Researcher: How can a small helical protein cover exposed tryptophans while also satisfying the charged side chains and backbone groups around them? That is the problem at this site on a TraB/GumN family protein from Nitrospira sp.

The target sequence is: MNTVVLLGTAHSIQRGENAPTVFGAVLRGECEKYNIKAIAEEIDNDKPTVAYMLAKTLHVEHLFADPDLQERAKRGIQSDCSYDIIQEYRNRYPGIGMWPDLPSEENLPEKVWSEYDRRTKESHGMREQVWLEKIIQYDQWPLLFICGANHFRGFFNLLRNSGFHVIESHEDWAPLTQ

The starting minibinder, 77 residues long, is: VTEEEKERLRREIEELFAKVYEAVSDPGIVLTAKQLEKLMRRLRRLEAEAKRLGADPEEYEMLEAIMIMLFELMDER

Here is the predicted structure of the unmutated complex.
């Protein structure tokens, strides 16, 4: 049975913008504990991450699993980036503020929230399916998968329903704060 | 609608703005997805209350800024 160790966190932590030494130590600990052969991660980033640099140090495989813009367009995956959603609605209602200048049924914040809720529900599932396909094709086990915490529960369920043994490392890792 | 209700609305909007602004401005603060969900629920309640009470333009500007900042934080998750 193929094993996935699943870790959720923030992309700023993956990029090393917060607590890179502490996060790196957590990842090293998981890699040693579970004899990890590959690290995969969801991040729209072509720069080295904490996990990428660690994988080089540990001589394990590494994969960036999130679909790029071309792959998303081909699969019909809408952007779930909040900035894109806001700009699309601002363009549709030019010259009107986001708030009370619209009739109540056309309140722009309610429209933005509805579209965000809809895209999050659909887009996250489609992206997670791509991640699953990529790690199956990559075929390196046990695998440590790092994603944004908003995807942890959805991807956990997808992996379990697909026959993987899934170990929950952290659902939403953050450094200790004071 | 009373002046007390409007004053409370403004205070709550200002409090949420300050909390979210602190999180965006301080790289040492990393909010969890659960903490962000709570802040989003606070914002959505205040949006509904602003509509019911008839908030002024400045209050609506603050609510928009909070929404944008929260979405930036959510995009990191």
């Amino acid at each position: 049975m193929n094993t996935v160790v699943l870790l959720g966190t923030a992309h700023s932590i993956q990029r090393g913008e917060n607590a890179p030494t502490v996060f790196g130590a957590v990842l090293r600990g998981e890699c040693e504990k579970y004899n990890i052969k590959a690290i995969a991660e969801e991040i729209d980033n072509d720069k080295p991450t904490v996990a990428y640099m660690l994988a080089k140090t540990l001589h394990v495989e590494h994969l960036f699993a999130d679909p790029d813009l071309q792959e998303r367009a081909k699969r019909g995956i809408q952007s779930d980036c909040s900035y894109d959603i806001i700009q699309e609605y601002r363009n549709r209602y030019p010259g009107i503020g986001m708030w009370p200048d619209l009739p109540s049924e056309e309140n722009l914040p309610e429209k933005v929230w509805s579209e965000y809720d809809r895209r999050t529900k659909e887009s996250h599932g489609m992206r997670e399916q791509v991640w699953l396909e990529k790690i199956i094709q990559y075929d390196q086990w046990p695998l440590l998968f790092i994603c944004g915490a908003n995807h942890f529960r959805g991807f956990f369920n997808l992996l379990r329903n697909s026959g993987f043994h899934v170990i929950e490392s952290h659902e939403d890792w953050a450094p200790l704060t004071q | 609608v009373t002046e007390e209700e409007k004053e409370r609305l403004r205070r709550e909007i200002e409090e949420l703005f300050a909390k979210v602004y602190e999180a965006v401005s301080d790289p040492g603060i990393v909010l969890t997805a659960k903490q962000l969900e709570k802040l989003m629920r606070r914002l959505r309640r205040l949006e509904a209350e602003a509509k019911r009470l008839g908030a002024d333009p400045e209050e609506y500007e603050m609510l928009e800024a909070i929404m944008i900042m929260l979405f930036e934080l959510m995009d990191e998750r």

Modeller: All structures and binding effects here are computed, not measured. Mutated residues belong to the binder, and their contact partners to the target. Each design is compared with the reference, the best so far.

Researcher: Take Thr32Asn with Glu76Asp. Thr32 rests against the target's Asp172. Glu76 hydrogen-bonds to the backbone of His11 and Ser12 and forms a salt bridge with Arg15.

Modeller: Predicted affinity is about the same, so the start remains the reference. Asn32 only grazes Asp172. Asp76 loses the salt bridge but keeps the backbone bonds and adds a bond to Ser12, which may compensate.

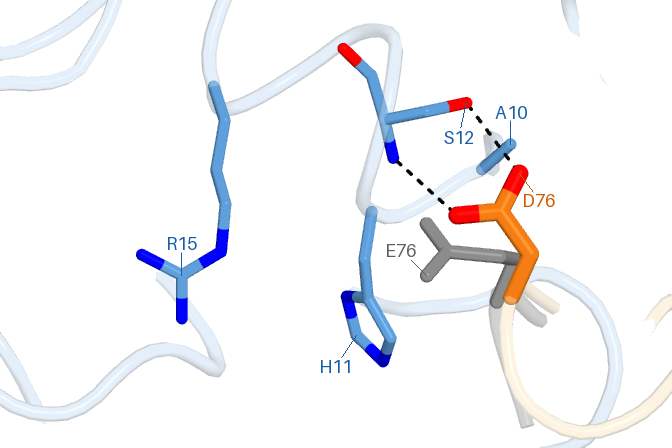
Glu76Asp beside the target's His11, Ser12 and Arg15, with the old side chain gray, the new one orange and target residues blue. Here and below, any dashes link polar atoms that lie close in one sampled model; some don't hold up in repeat predictions, and the text doesn't count them.

Researcher: What about Thr32Ile with Phe71Ile? Thr32 touches Asp172, while Phe71 sits among the target's Ser82, Ile86, Val112, Trp113 and Tyr116.

Modeller: Predicted affinity is lower, and the binder's placement becomes uncertain. Isoleucine probably cannot fill the ring's hydrophobic pocket, though this pair does not separate the mutations.

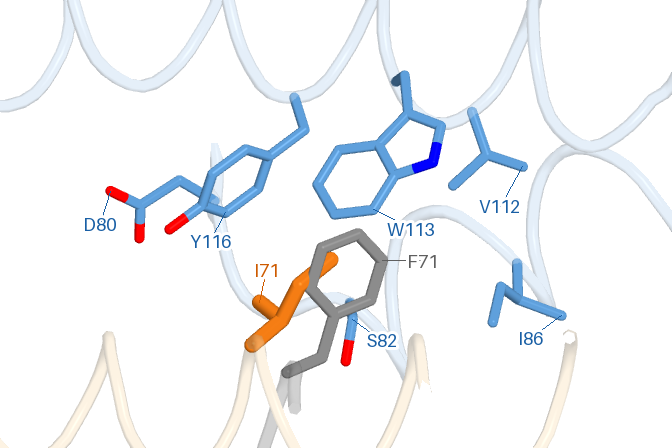
Phe71Ile with the target's Ile86, Val112, Trp113 and Tyr116.

Researcher: And Tyr60Arg with Met67Arg? In the binder's third helix, Tyr60 contacts the target's Trp99 and Pro100, and Met67 contacts Pro109, Val112 and Trp113.

Modeller: The pair has lower predicted affinity. Arg60 keeps only Trp99, and Arg67 loses Val112. A charge in the hydrophobic surroundings of position 67 is a plausible cost.

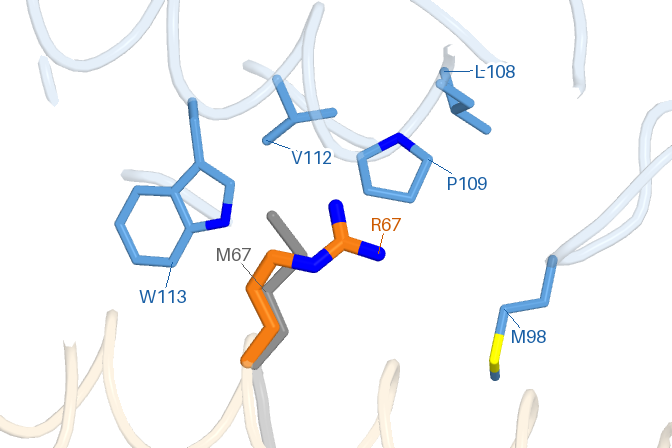
Met67Arg near the target's Pro109, Val112 and Trp113.

Researcher: In the second helix, consider Arg44Gly with Glu47Met. Arg44 lies against the target's Trp113 and pairs with Asp117. Glu47 touches Trp99 and hydrogen-bonds to Trp113.

Modeller: Predicted affinity comes out lower. Met47 touches Trp99 and Pro109, but both positions lose Trp113, and the salt bridge goes. Glycine may also destabilize the helix.

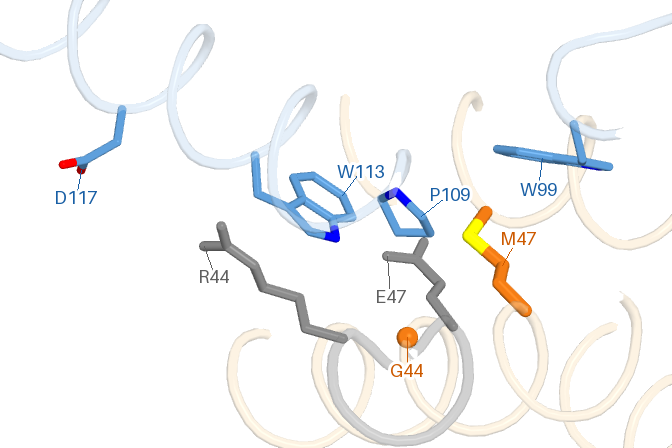
Arg44Gly and Glu47Met with the target's Trp99, Pro109, Trp113 and Asp117.

Researcher: How does Leu43Ala with Tyr60Arg fare? Leu43 touches the target's Trp113, and Tyr60 lies on Trp99 and Pro100.

Modeller: There is no clear change in predicted affinity. Ala43 hardly reaches Trp113, while Arg60 stays on Trp99. Arginine seems tolerable here, which points to Arg67 in the earlier loss.

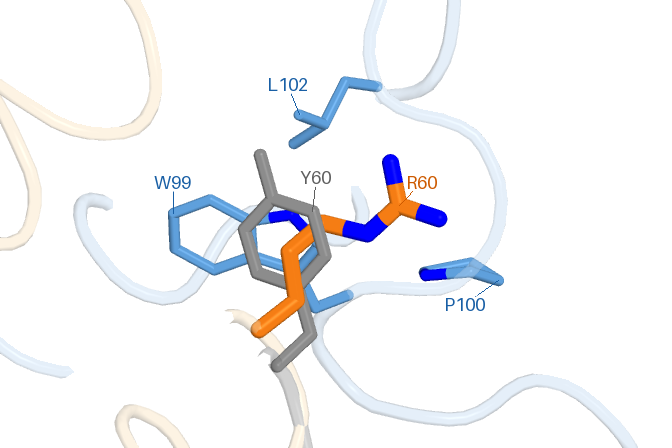
Tyr60Arg beside the target's Trp99 and Pro100.

Researcher: What of Val30Gln with Glu47Leu? Val30, in a loop, touches the target's Asn18, and Glu47 spans both tryptophans.

Modeller: Predicted affinity holds level. Gln30 adds Ile13 and Pro175, while Leu47 leaves the tryptophans and just brushes Pro109. A gain may offset a loss, or Glu47 may be dispensable.

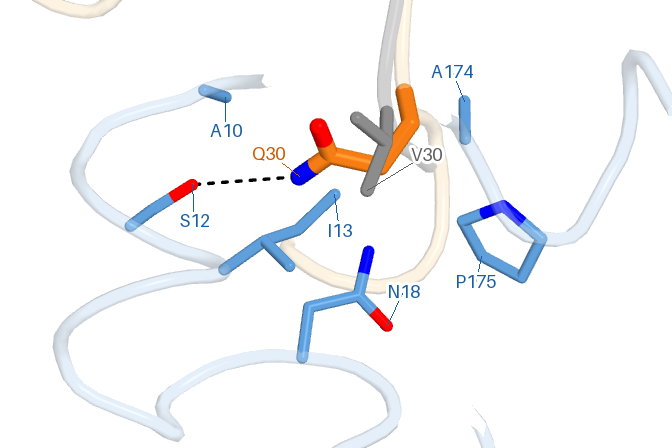
Val30Gln among the target's Ile13, Asn18 and Pro175.

Researcher: Take Lys51Ile with Asp56Thr. Lys51 hydrogen-bonds to the target's Ser104 backbone and pairs with Glu110. Asp56 has no lasting partner.

Modeller: This leaves predicted affinity about unchanged. Ile51 trades polar contacts for hydrophobic contact with Trp99, perhaps an even exchange. Thr56 also stays clear of the target.

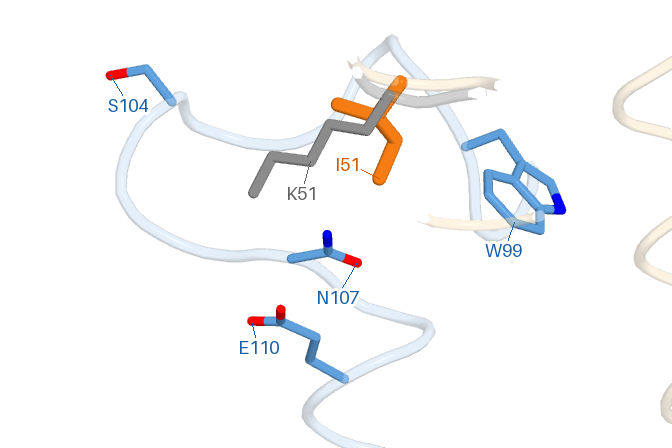
Lys51Ile with the target's Trp99, Ser104 and Glu110.

Researcher: And Glu47Asp with Glu76Gln? Glu47 meets the target's tryptophans, and Glu76 meets His11, Ser12 and Arg15.

Modeller: Predicted affinity is lower, with no reliable placement of the binder. Without trustworthy contacts, the cause stays open.

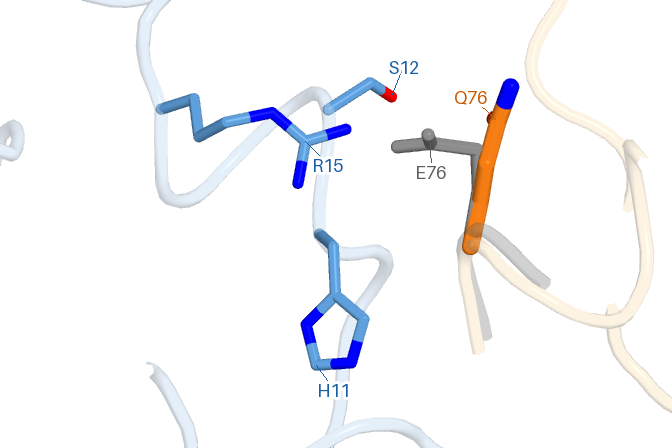
Glu76Gln near the target's His11, Ser12 and Arg15.

Researcher: What happens with Met40Thr and Tyr60Arg? Met40 touches the target's Trp113, and Tyr60 touches Trp99 and Pro100.

Modeller: Predicted affinity is higher, and this design becomes the reference. Thr40 keeps Trp113, while Arg60 lies on Trp99 and now forms a salt bridge with Asp101. The binder's Met74 also gains Trp113 and Tyr116. Both charge pairing and closer packing may help, but neither mutation can be credited alone.

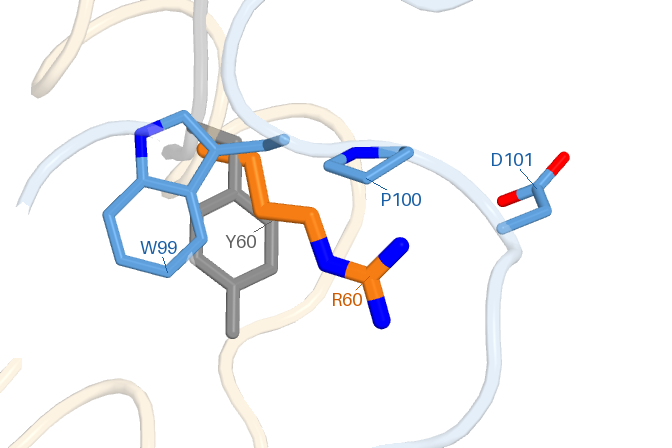
Tyr60Arg with the target's Trp99, Pro100 and Asp101.

Researcher: From there, consider Met67Phe with Glu76Gln. Met67 now touches the target's Met98, Pro109 and Trp113. Glu76 still holds His11, Ser12 and Arg15.

Modeller: Here predicted affinity is lower. Phe67 adds Ile86 and Val112, but Gln76 keeps only His11, and the binder's Arg77 loses its backbone bonds to the target's Ala149 and Asn150. Disruption at the binder's tail may outweigh the extra packing.

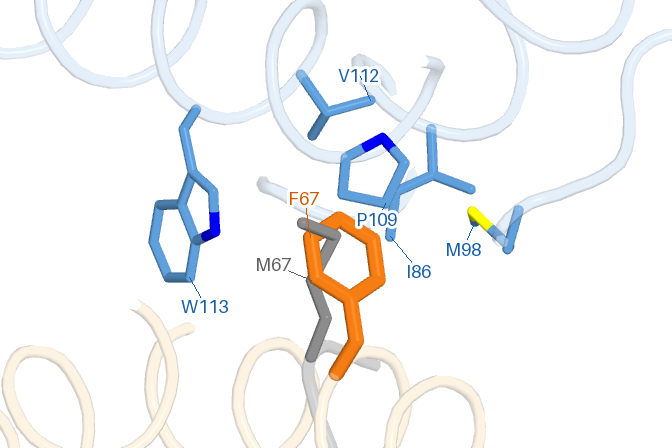
Met67Phe among the target's Ile86, Met98, Pro109, Val112 and Trp113.

Researcher: What about Thr32Ile with Lys51Ile? Thr32 touches the target's Asp172, while Lys51 only skims Ser104 and Asn107 in this reference.

Modeller: Together they give higher predicted affinity and become part of the reference. Ile32 keeps Asp172, and Ile51 settles against Trp99 and Asn107. With lysine's polar bonds already gone, hydrophobic contact may be a net gain, although Ile32 could contribute. Its acceptance also points to Phe71Ile in the earlier loss.

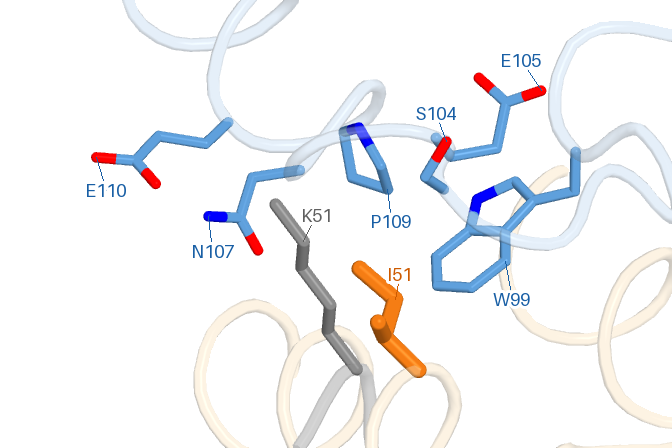
Lys51Ile beside the target's Trp99, Ser104 and Asn107.

Researcher: And Glu76Gln alone? Glu76 bonds to the target's His11, Ser12 and Arg15.

Modeller: On its own it yields lower predicted affinity. Gln76 keeps no stable contact with the target. Lost charge is unlikely to be the whole explanation, since Asp76 managed without the salt bridge.

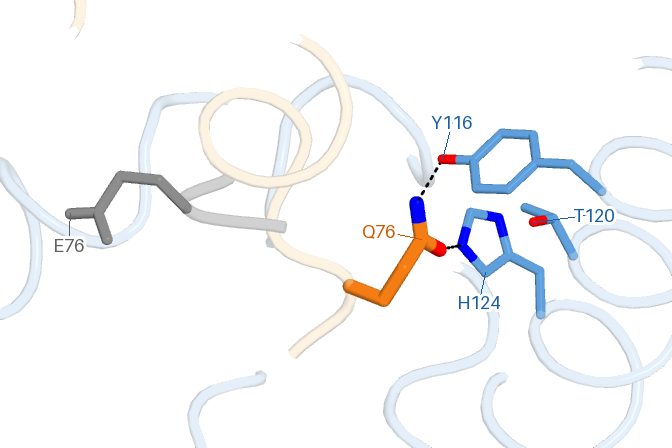
Glu76Gln, with the old binder overlaid on the new pose, and the target's Tyr116, Thr120 and His124.

Researcher: What does Ala33Asn do? Ala33, in the second helix, hydrogen-bonds through its backbone to the target's Asp172.

Modeller: Predicted affinity is higher, so Asn33 joins the reference. The backbone bond stays, and the new amide hydrogen-bonds to Asn150. That bond, which alanine's methyl cannot make, likely explains the gain.

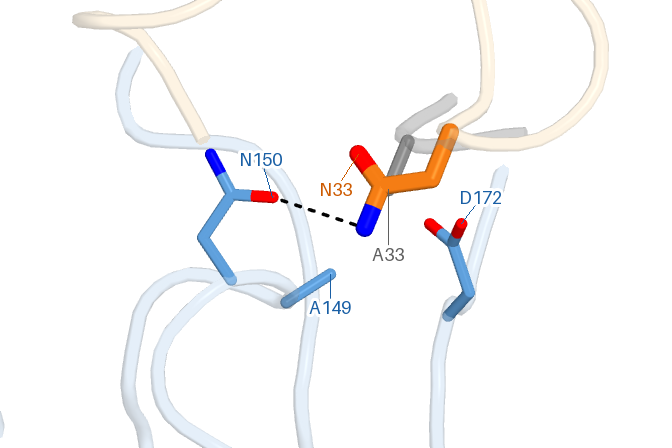
Ala33Asn with the target's Ala149, Asn150 and Asp172.

Researcher: How about Glu76Asn, again replacing the partner of the target's His11, Ser12 and Arg15?

Modeller: Predicted affinity stays about the same, and the reference keeps Glu76. Like aspartate, asparagine loses Arg15 but retains the backbone bonds and adds a bond to Ser12. Shorter side chains seem able to substitute Ser12 for the salt bridge, whereas glutamine secures neither.

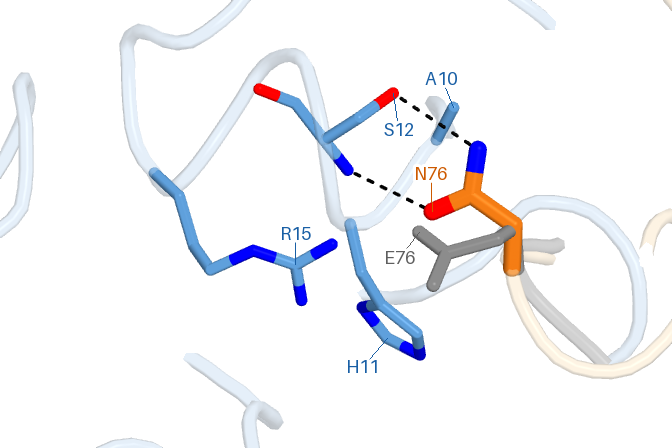
Glu76Asn beside the target's His11, Ser12 and Arg15.

Researcher: And Ile51Met? Ile51 touches the target's Trp99 and Asn107.

Modeller: It makes little difference to predicted affinity, so Ile51 stays. Met51 loses Asn107 but keeps Trp99, suggesting that either hydrophobic side chain can cover the ring.

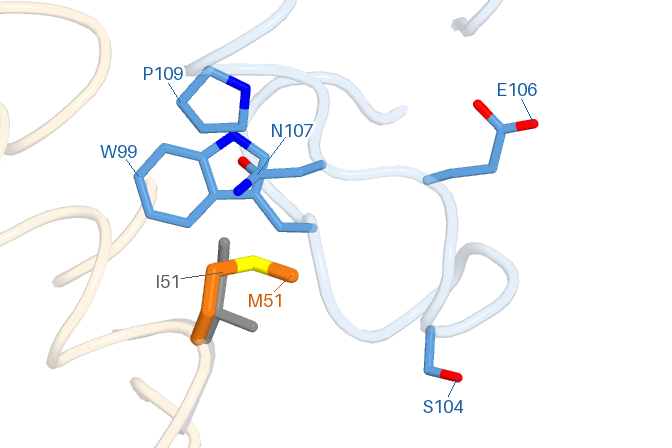
Ile51Met near the target's Trp99 and Asn107.

Researcher: Consider Arg44Lys with Met67Lys. Arg44 lies on the target's Trp113 and now pairs with Glu110. Met67 touches Met98, Pro109, Val112 and Trp113.

Modeller: The result is lower predicted affinity. Lys44 keeps Trp113 but loses the salt bridge. Lys67 hydrogen-bonds to the Pro109 backbone but, like Arg67, loses Val112. Burying a charge may again be costly, though either mutation could be responsible.

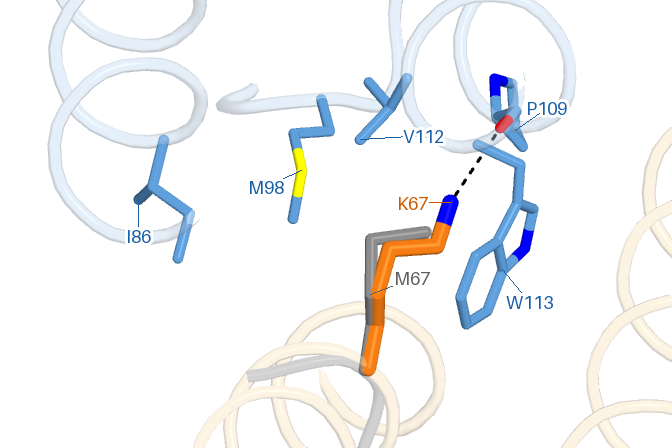
Met67Lys among the target's Met98, Pro109, Val112 and Trp113.

Researcher: Which design is best overall?

Modeller: The one carrying Thr32Ile, Ala33Asn, Met40Thr, Lys51Ile and Tyr60Arg. Its predicted affinity is far higher than the start's, and its interface is modelled with confidence.

Its sequence is: VTEEEKERLRREIEELFAKVYEAVSDPGIVLINKQLEKLTRRLRRLEAEAIRLGADPEEREMLEAIMIMLFELMDER

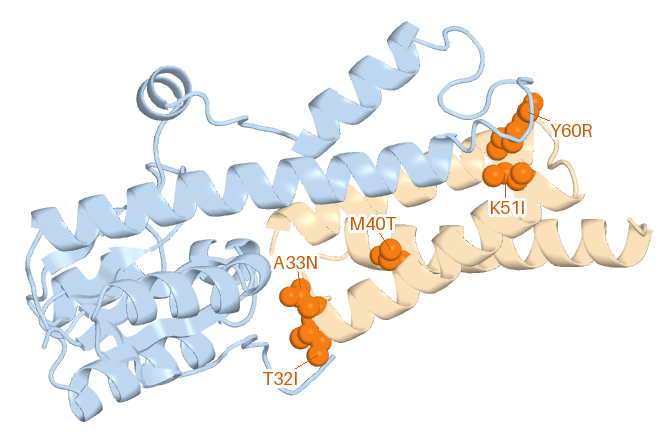
The final complex, with the target pale blue, the binder pale orange and side chains that differ from the start as orange spheres.

Researcher: So what does this target want from a binder?

Modeller: The predictions favor a hydrophobic center, with the binder's Phe71 and Met67 against the target's Val112 and Trp113. The target's Trp99 suits a hydrophobic residue at binder position 51 and an arginine at 60 that can also reach Asp101. The binder's Arg44 covers the target's Trp113 while pairing with a nearby acid.

At the polar end, they favor the binder's Asn33 bonding to the target's Asn150, and glutamate, aspartate or asparagine at 76 holding the target's His11 and Ser12. The binder's Arg77 ties into the target's Ala149, Asn150 and Asp172.

They argue most directly against glutamine at binder position 76. On evidence from paired mutations only, they also discourage a positive charge at 67, losing the ring at 71 and replacing Arg44.